# Fitting an antibody to a lysine-rich surface of HecA

A surface that mixes charged, polar and oily groups poses a chemical problem: a binder has to displace water from all of them and offer something in return. The site studied here, on the bacterial hemolysin/hemagglutinin-like protein HecA, set lysines, aspartates and asparagines beside hydrophobic side chains.

The target sequence: MKEMAAKVAKKNGWKEVDKDIKSKNVGRKIYTDGKNYYSLDTQHGRFEMQNKRGKHQGEIDMDLNKITNKPADKSGRHDINVK

The starting antibody Fv: VH: DVQLQESGPSLVKPSQTLSLTCSVTGDSITNINWSWIRKFPGNRLEYMGYVNFSGVTYYNPSLKSRISITRDTSKNQYYLDLNSVTTEDTATYYCANGKLSYWGQGTLVTVSA VL: DIVLTQSPATLSVTPGNSVSLSCRASQSIDNELHWYQQKSHESPRLLIKAASTRMSGIPSRFSGSGSGTDFTLSINSVETEDFGMYFCQQYDDALRTFGGGTKLEIK

Computed backbone of the complex, before any changes:
């Protein structure tokens, strides 16, 4: 799963987040394109998308198709900590 | 069933901006990535870049100073602008989805005085 | 840039015979290699994705093989509608690149 996520990041020019963000989200694999964050959901083999403030915006599959029946989760369960 | 259709001028003068539209039907442009590709005389294909589902762009480094890809989600269209063209930009321009499995028919753009 | 080198540049064949088209990558791209056919005045058509997966509607005489750096498109018993250009394309990197193409023509 992590190997496939790294392939997707490479295909799309994403970079792994810096150590500050990584340390605030231990156990999470997180990438960024400079505008959004993409955290790996290893259970379902897809990405949770977060905005620049770390707030969940929805889910995308490994081909970067938006999963339209999985909208932004306002509860904060799928947010990441960027501060 | 996804369909793509390029439109725009077939002739552009040197130093002007080449502007093309891709009209997409059968899917929302907010669902996946969308690409521009061109084919030069002599059959060389060049990937130009994409706009992703959230509006973030990637550009071929060789074009980065001259290229802009934008979109209008209300019209389900995305656009190519290539600035400061020369005769070397004469090519057939294609729009395609991000997986490059659906392609438009292509439009020949000639750059000539 | 990942450079894809296709060989031969032109391949002349009598219909009914079989051919193999080569694509070599400048670095390992695992199986992230696609094959396209483009006939005169048409858009490219995706034949094979991920080195070996034939797309729906593509005749079984087309097959792809290889991984890493060396890839082959095989056409068993070439038919007259198969003549045209064939391109390989890698999807391993954000900068997608294409091979220079192989022209398949009647002998």
């Amino acid at each position: 799963m992590k190997e496939m996520a790294a392939k997707v990041a490479k295909k799309n020019g994403w970079k792994e987040v810096d150590k500050d963000i990584k340390s605030k989200n231990v156990g999470r694999k997180i990438y960024t394109d400079g505008k959004n964050y993409y955290s790996l959901d290893t259970q379902h083999g897809r990405f949770e998308m977060q905005n620049k403030r770390g707030k969940h915006q929805g889910e995308i599959d490994m081909d970067l198709n938006k999963i339209t029946n999985k909208p932004a989760d306002k509860s904060g369960r799928h947010d990441i900590n960027v501060k | 069933d996804v369909q793509l259709q390029e439109s725009g001028p077939s002739l552009v003068k040197p130093s002007q901006t080449l502007s093309l539209t891709c009209s997409v039907t059968g899917d929302s442009i907010t669902n996946i990535n969308w690409s521009w590709i061109r084919k030069f005389p002599g059959n060389r294909l060049e990937y130009m870049g994409y706009v992703n589902f959230s509006g973030v762009t990637y550009y071929n480094p060789s074009l980065k100073s001259r290229i802009s890809i934008t979109r209008d989600t209300s019209k389900n269209q995305y656009y190519l602008d290539l600035n400061s063209v020369t005769t070397e930009d004469t090519a057939t321009y294609y729009c395609a989805n991000g997986k490059l499995s659906y392609w438009g028919q292509g439009t020949l753009v000639t750059v000539s005085a | 840039d990942i450079v894809l080198t296709q060989s031969p540049a032109t391949l002349s064949v009598t219909p009914g015979n079989s051919v193999s088209l080569s694509c070599r990558a400048s670095q390992s791209i695992d199986n992230e290699l696609h094959w396209y056919q483009q006939k005169s005045h048409e858009s490219p058509r995706l034949l094979i994705k991920a080195a070996s997966t034939r797309m729906s509607g593509i005749p079984s005489r087309f097959s792809g093989s290889g991984s890493g750096t060396d890839f082959t498109l095989s056409i068993n018993s070439v038919e007259t509608e198969d003549f045209g250009m064939y391109f390989c394309q890698q999807y391993d990197d954000a900068l997608r690149t294409f091979g220079g193409g192989t022209k398949l023509e009647i002998k």

All structures were modeled, so every effect on binding was a prediction rather than a measurement. Antibody residues carry a VH or VL label and are numbered sequentially along each chain; unlabeled residues belong to HecA.

## VH T30Q + Y50Q

The first variant put glutamines in place of VH Thr30, which grazed Lys66, and VH Tyr50, which hydrogen-bonded to the Asn12 backbone. The predicted effect was negative, and the starting design stayed. No reliable bound structure emerged, and neither mutation could be blamed individually.

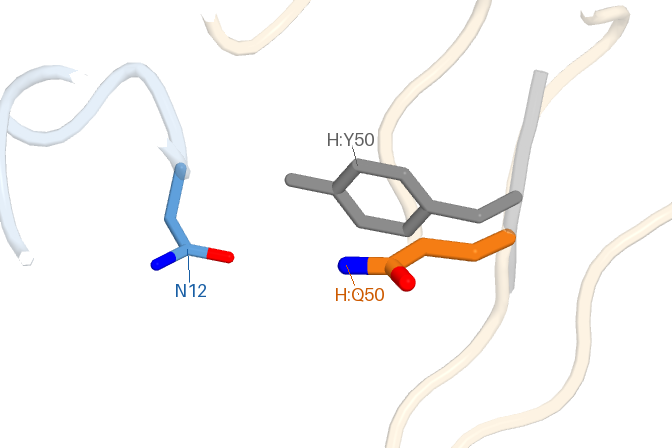
VH Y50Q beside Asn12, with the old side chain gray, the new one orange and the target blue. In every panel, a dashed line is a polar contact in that particular model; a bond that most other predictions lack is treated as absent in the text.

## VH S54M

In CDR-H2, VH Ser54 hydrogen-bonded to Asn36 and, through its backbone, to Lys35. Methionine here was expected to hurt and was not kept. Its placement was uncertain; perhaps the loop, as it then stood, could not accommodate a longer side chain.

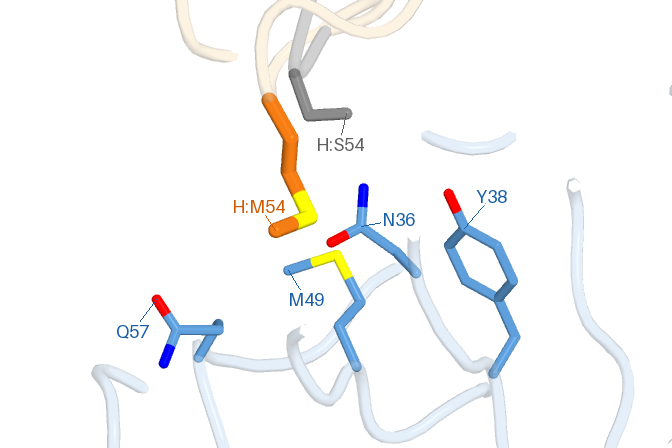
VH S54M with Asn36, Tyr38, Met49 and Gln57.

## VL D92N + R96W

This pair removed the charges of two CDR-L3 residues: VL Asp92, salt-bridged to Lys10, and VL Arg96, hydrogen-bonded to the Lys11 backbone. The prediction came out negative, and both mutations were dropped. The modeled complex was too uncertain to show why.

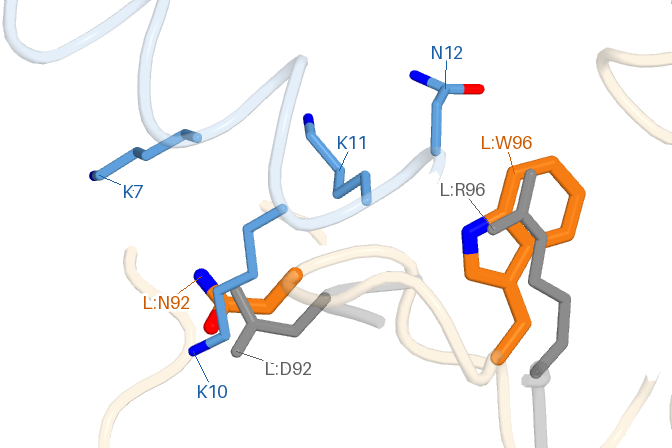
VL D92N + R96W with Lys7, Lys10, Lys11 and Asn12.

## VH K99Y

VH Lys99, in CDR-H3, lay against Asp63 and formed a salt bridge with it. Tyrosine had a negative predicted effect, leaving the starting design in place. No dependable contacts could be read, but a rigid, neutral ring plausibly suited this acidic neighbor less than a flexible cation did.

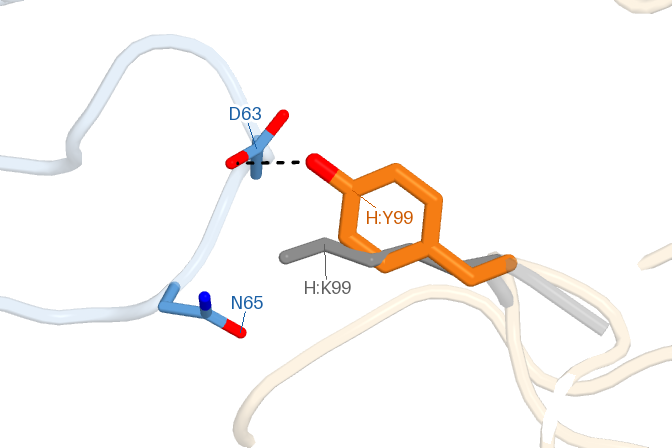
VH K99Y near Asp63 and Asn65.

## VH N31D

In CDR-H1, VH Asn31 shared a backbone hydrogen bond with Lys66. Changing it to aspartate was expected to help, and this variant became the best design so far.

VH Asp31 itself only brushed Leu64 and Asn65. Its neighbor VH Thr30 took over the backbone bond to Lys66 and settled against Asn65, hydrogen-bonding there too. Meanwhile, VH Phe53 left Ile60, and VH Lys99 lost its packing and salt bridge with Asp63. The benefit probably came from a repositioned loop.

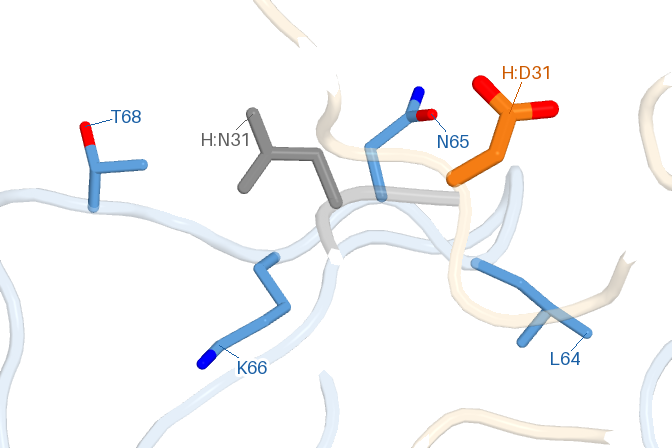
VH N31D with Leu64, Asn65, Lys66 and Thr68.

## VH F53L + VL D93Q

VH Phe53, which rested on Met49, became leucine, while VL Asp93, which skimmed Lys10 and Lys11, became glutamine. The predicted effect was positive, and both were carried forward. VH Leu53 kept Met49 and added Lys66, whereas VL Gln93 remained peripheral. Leucine may have fitted better than the flat ring, although neither mutation was tested alone.

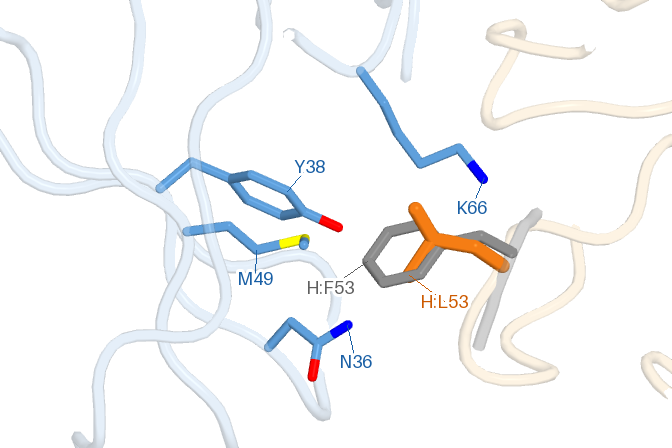
VH F53L among Asn36, Tyr38, Met49 and Lys66.

## VH I32L + VL Y91E

Leucine replaced VH Ile32, which nestled against Ile60 and Leu64 and shared a backbone hydrogen bond with the latter. Glutamate replaced VL Tyr91, which lay along Lys11. Together they were expected to hurt, and neither was retained.

VL Glu91 still met Lys11, and VH Leu32 held Leu64 but lost Ile60. Packing also disappeared between VH Leu53 and Met49, and between VH Ser54 and Lys35. A looser fit was a likely cause, though either mutation could have contributed.

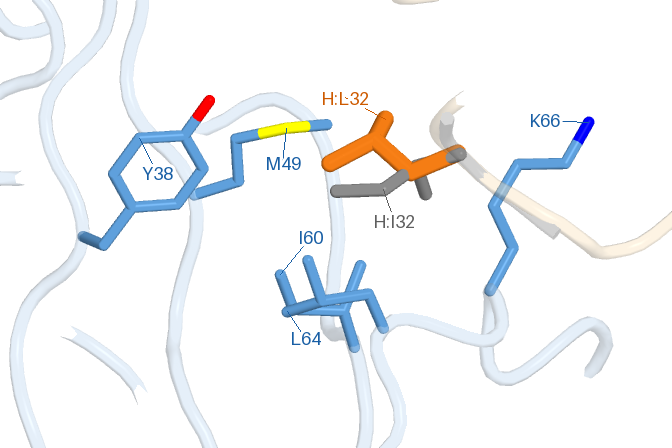
VH I32L with Tyr38, Met49, Ile60, Leu64 and Lys66.

## VL D92S

Here serine replaced VL Asp92, the salt-bridge partner of Lys10. The predicted effect was strongly negative, so aspartate stayed. VL Ser92 made only glancing contact with Lys10 and Lys11, and VH Ser54 lost its packing against Lys35. A small polar side chain may have offered nothing to compensate for the ion pair, but the contacts did not fully explain so large a penalty.

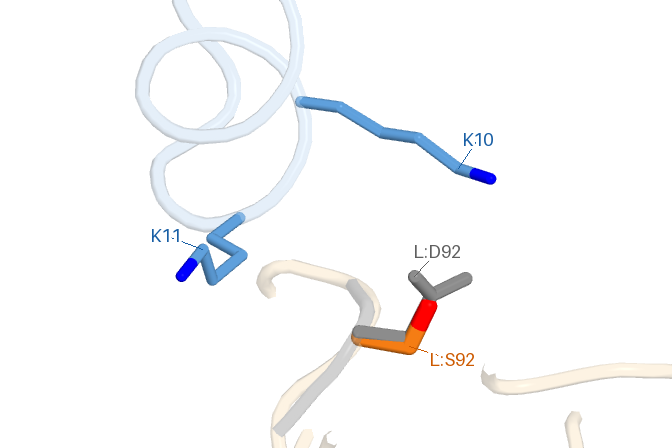
VL D92S beside Lys10 and Lys11.

## VH S54M + V56A

VH Ser54, which touched Lys35 and hydrogen-bonded to it and Asn36, became methionine. VH Val56, which leaned on Asp33 and Lys35, shrank to alanine. This combination was expected to help and became the best design so far.

VH Met54 stretched across Asn36, Tyr38, Met49 and Gln57, while VH Ala56 kept Lys35. The VH Gly55 backbone now bonded to Lys35, VH Asn52 switched its hydrogen bond from Asp33 to Tyr38, and VH Ile32 reached Lys66. Why had methionine fared differently before? Alanine may have let the loop adjust, but the mutations adopted in between could also have mattered.

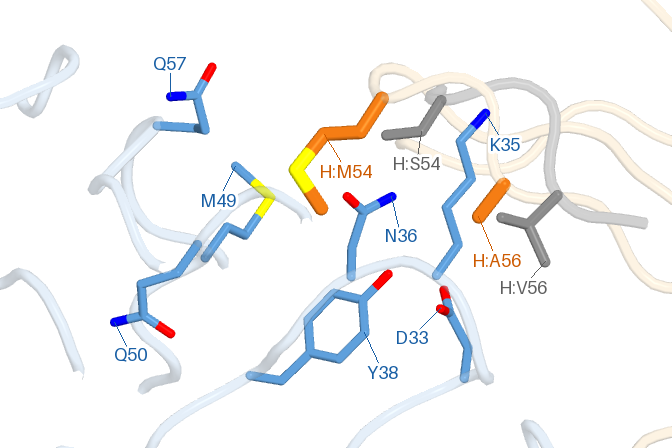
VH S54M + V56A with Asp33, Lys35, Asn36, Tyr38, Met49 and Gln57.

## VH K99T

By now VH Lys99 hydrogen-bonded to Asn65 and the Asp63 backbone. Threonine gave a negative prediction and was set aside. It scarcely reached Asp63, and VH Ile32 lost Lys66. The side chain was probably too short to reproduce lysine's bonds.

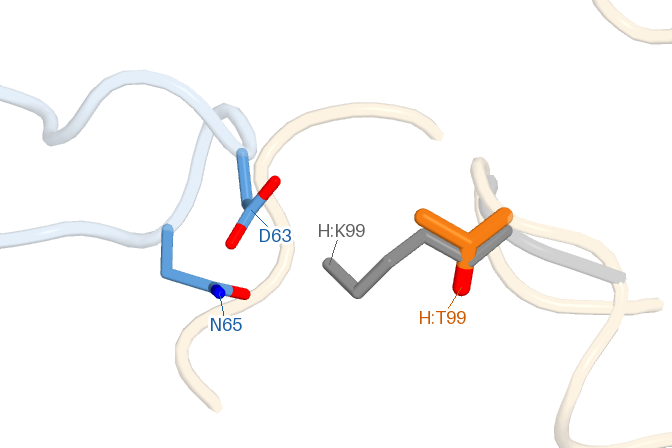
VH K99T near Asp63 and Asn65.

## VH I32H

VH Ile32 sat against Ile60, Leu64 and Lys66, with its backbone bonded to Leu64. Histidine was expected to hurt, so isoleucine remained. VH His32 found no lasting contact, and VH Thr30 lost its hold on Asn65 and Lys66. A new salt bridge from VH Asp31 to Lys66 and a hydrogen bond from VH Asn52 to Asp33 apparently could not offset a polar ring's poor fit to this hydrophobic patch.

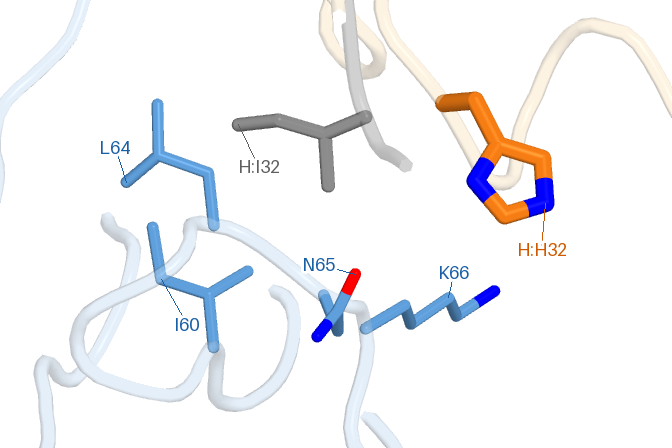
VH I32H with Ile60, Leu64, Asn65 and Lys66.

## VH Y50F

This mutation removed the hydroxyl of VH Tyr50, which hydrogen-bonded to the Asn12 backbone. Its predicted effect was positive, and it joined the best design so far. VH Phe50 rested against Asn12, VH Ala56 reached Asp33, and VL Gln93 closed on Lys10. The backbone bond of VL Ala94 moved from Lys11 to Lys10. Closer seating seemed to be worth more than the hydroxyl's bond.

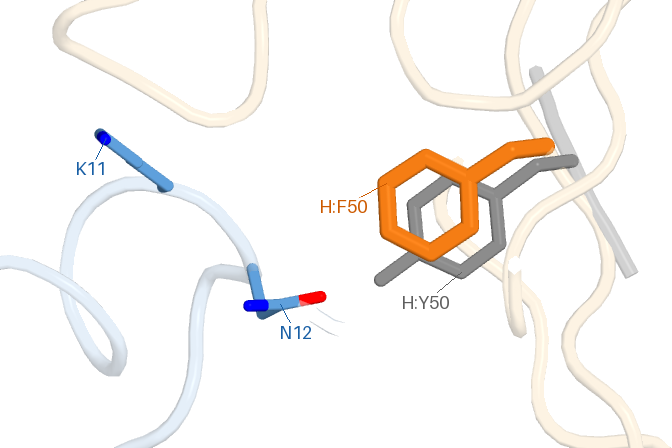
VH Y50F beside Lys11 and Asn12.

## VH I32V

Valine trimmed one carbon from VH Ile32, which still contacted Ile60, Leu64 and Lys66. Predicted binding was essentially unchanged, and isoleucine was kept. VH Val32 preserved Ile60, Leu64 and the backbone bond, trading Lys66 for Asn65. VH Thr30 lost Asn65, and VH Met54 exchanged Tyr38 for Asn51. Valine branches close to the backbone, as isoleucine does, which may have preserved the fit.

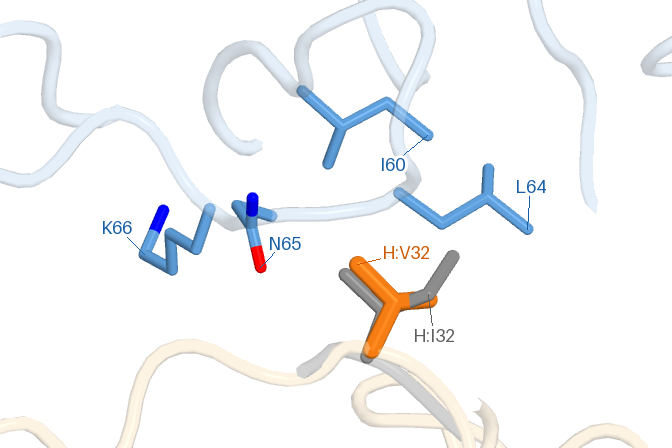
VH I32V with Ile60, Leu64, Asn65 and Lys66.

## VH L53Q + VL Q93E

Glutamine replaced VH Leu53, which touched Met49 and Lys66, and glutamate replaced VL Gln93, which touched Lys10. The pair was expected to hurt and was discarded. Both new residues kept those partners, but VL Glu93 gained no salt bridge, and packing was lost from VH Ala56 to Asp33 and from VH Lys99 to Asp63. Burying a polar amide against Met49 may have been costly, though its share was not isolated.

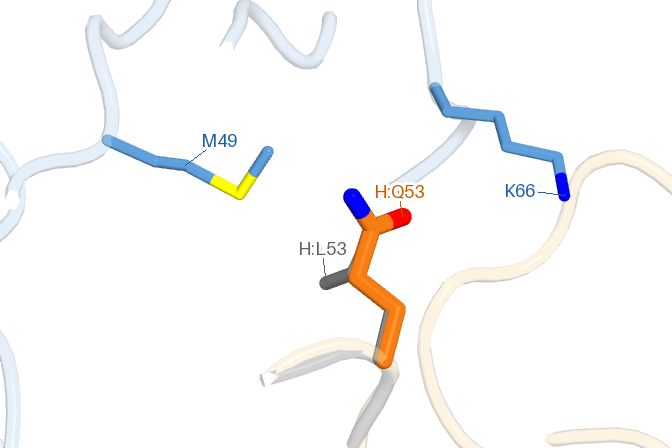
VH L53Q beside Met49 and Lys66.

## VL D92I

VL Asp92, still paired with Lys10, was changed to isoleucine. The predicted effect was about neutral, and aspartate stayed. VL Ile92 only grazed Lys7, Lys10 and Lys11, while VL Glu32 and VL Tyr91 lost their packing against Lys11. The salt bridge thus appeared dispensable here. The contacts did not explain the contrast with serine; greater bulk or the intervening mutations might have mattered.

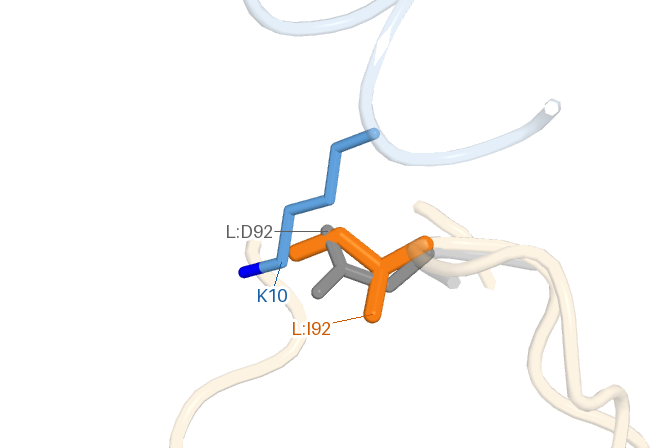
VL D92I beside Lys10.

## VH K99M

VH Lys99 lay against Asp63 and hydrogen-bonded to its backbone and to Asn65. Methionine, similarly long but uncharged, had a negative predicted effect and was not adopted. It made no stable target contact, and VH Met54 shifted from Tyr38 to Asn51. Length without a hydrogen-bond donor was apparently insufficient.

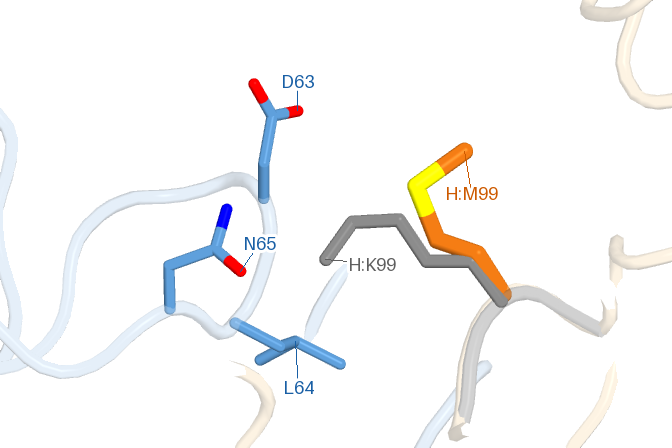
VH K99M with Asp63, Leu64 and Asn65.

## VH N31D + Y50F + F53L + S54M + V56A + VL D93Q

The best design overall carried these six mutations and was predicted to bind far better than the start, with a confidently modeled interface.

Its sequence: VH: DVQLQESGPSLVKPSQTLSLTCSVTGDSITDINWSWIRKFPGNRLEYMGFVNLMGATYYNPSLKSRISITRDTSKNQYYLDLNSVTTEDTATYYCANGKLSYWGQGTLVTVSA VL: DIVLTQSPATLSVTPGNSVSLSCRASQSIDNELHWYQQKSHESPRLLIKAASTRMSGIPSRFSGSGSGTDFTLSINSVETEDFGMYFCQQYDQALRTFGGGTKLEIK

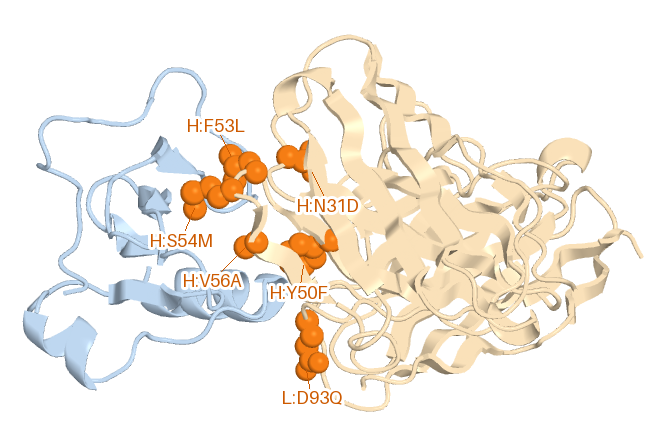
The final complex, with HecA pale blue, the antibody pale orange and the mutated side chains as orange spheres.

What did this target want? On its hydrophobic patch, the predictions favored aliphatic side chains: isoleucine or valine at VH 32 against Ile60 and Leu64, leucine at VH 53 against Met49, and methionine at VH 54 across Tyr38 and Met49. The leucine was favored together with VL Gln93, and the methionine together with a small VH Ala56. Beside Asn12, phenylalanine was preferred to tyrosine at VH 50.

At the polar edges, the models favored VH Asp31, with VH Thr30 bonding to Asn65 and Lys66, and a long, charged donor at VH 99 for Asp63 and Asn65. The helical lysines faced acids: VL Asp30 met Lys7, VL Asp92 met Lys10, and VL Glu32 met Lys11, supported by VL Tyr91 and VL Arg96.

The predictions argued against histidine at VH 32, serine at VL 92 and neutral replacements for VH Lys99. They also gave no support to simply adding acids near the helical lysines, since both paired variants that did so were expected to hurt.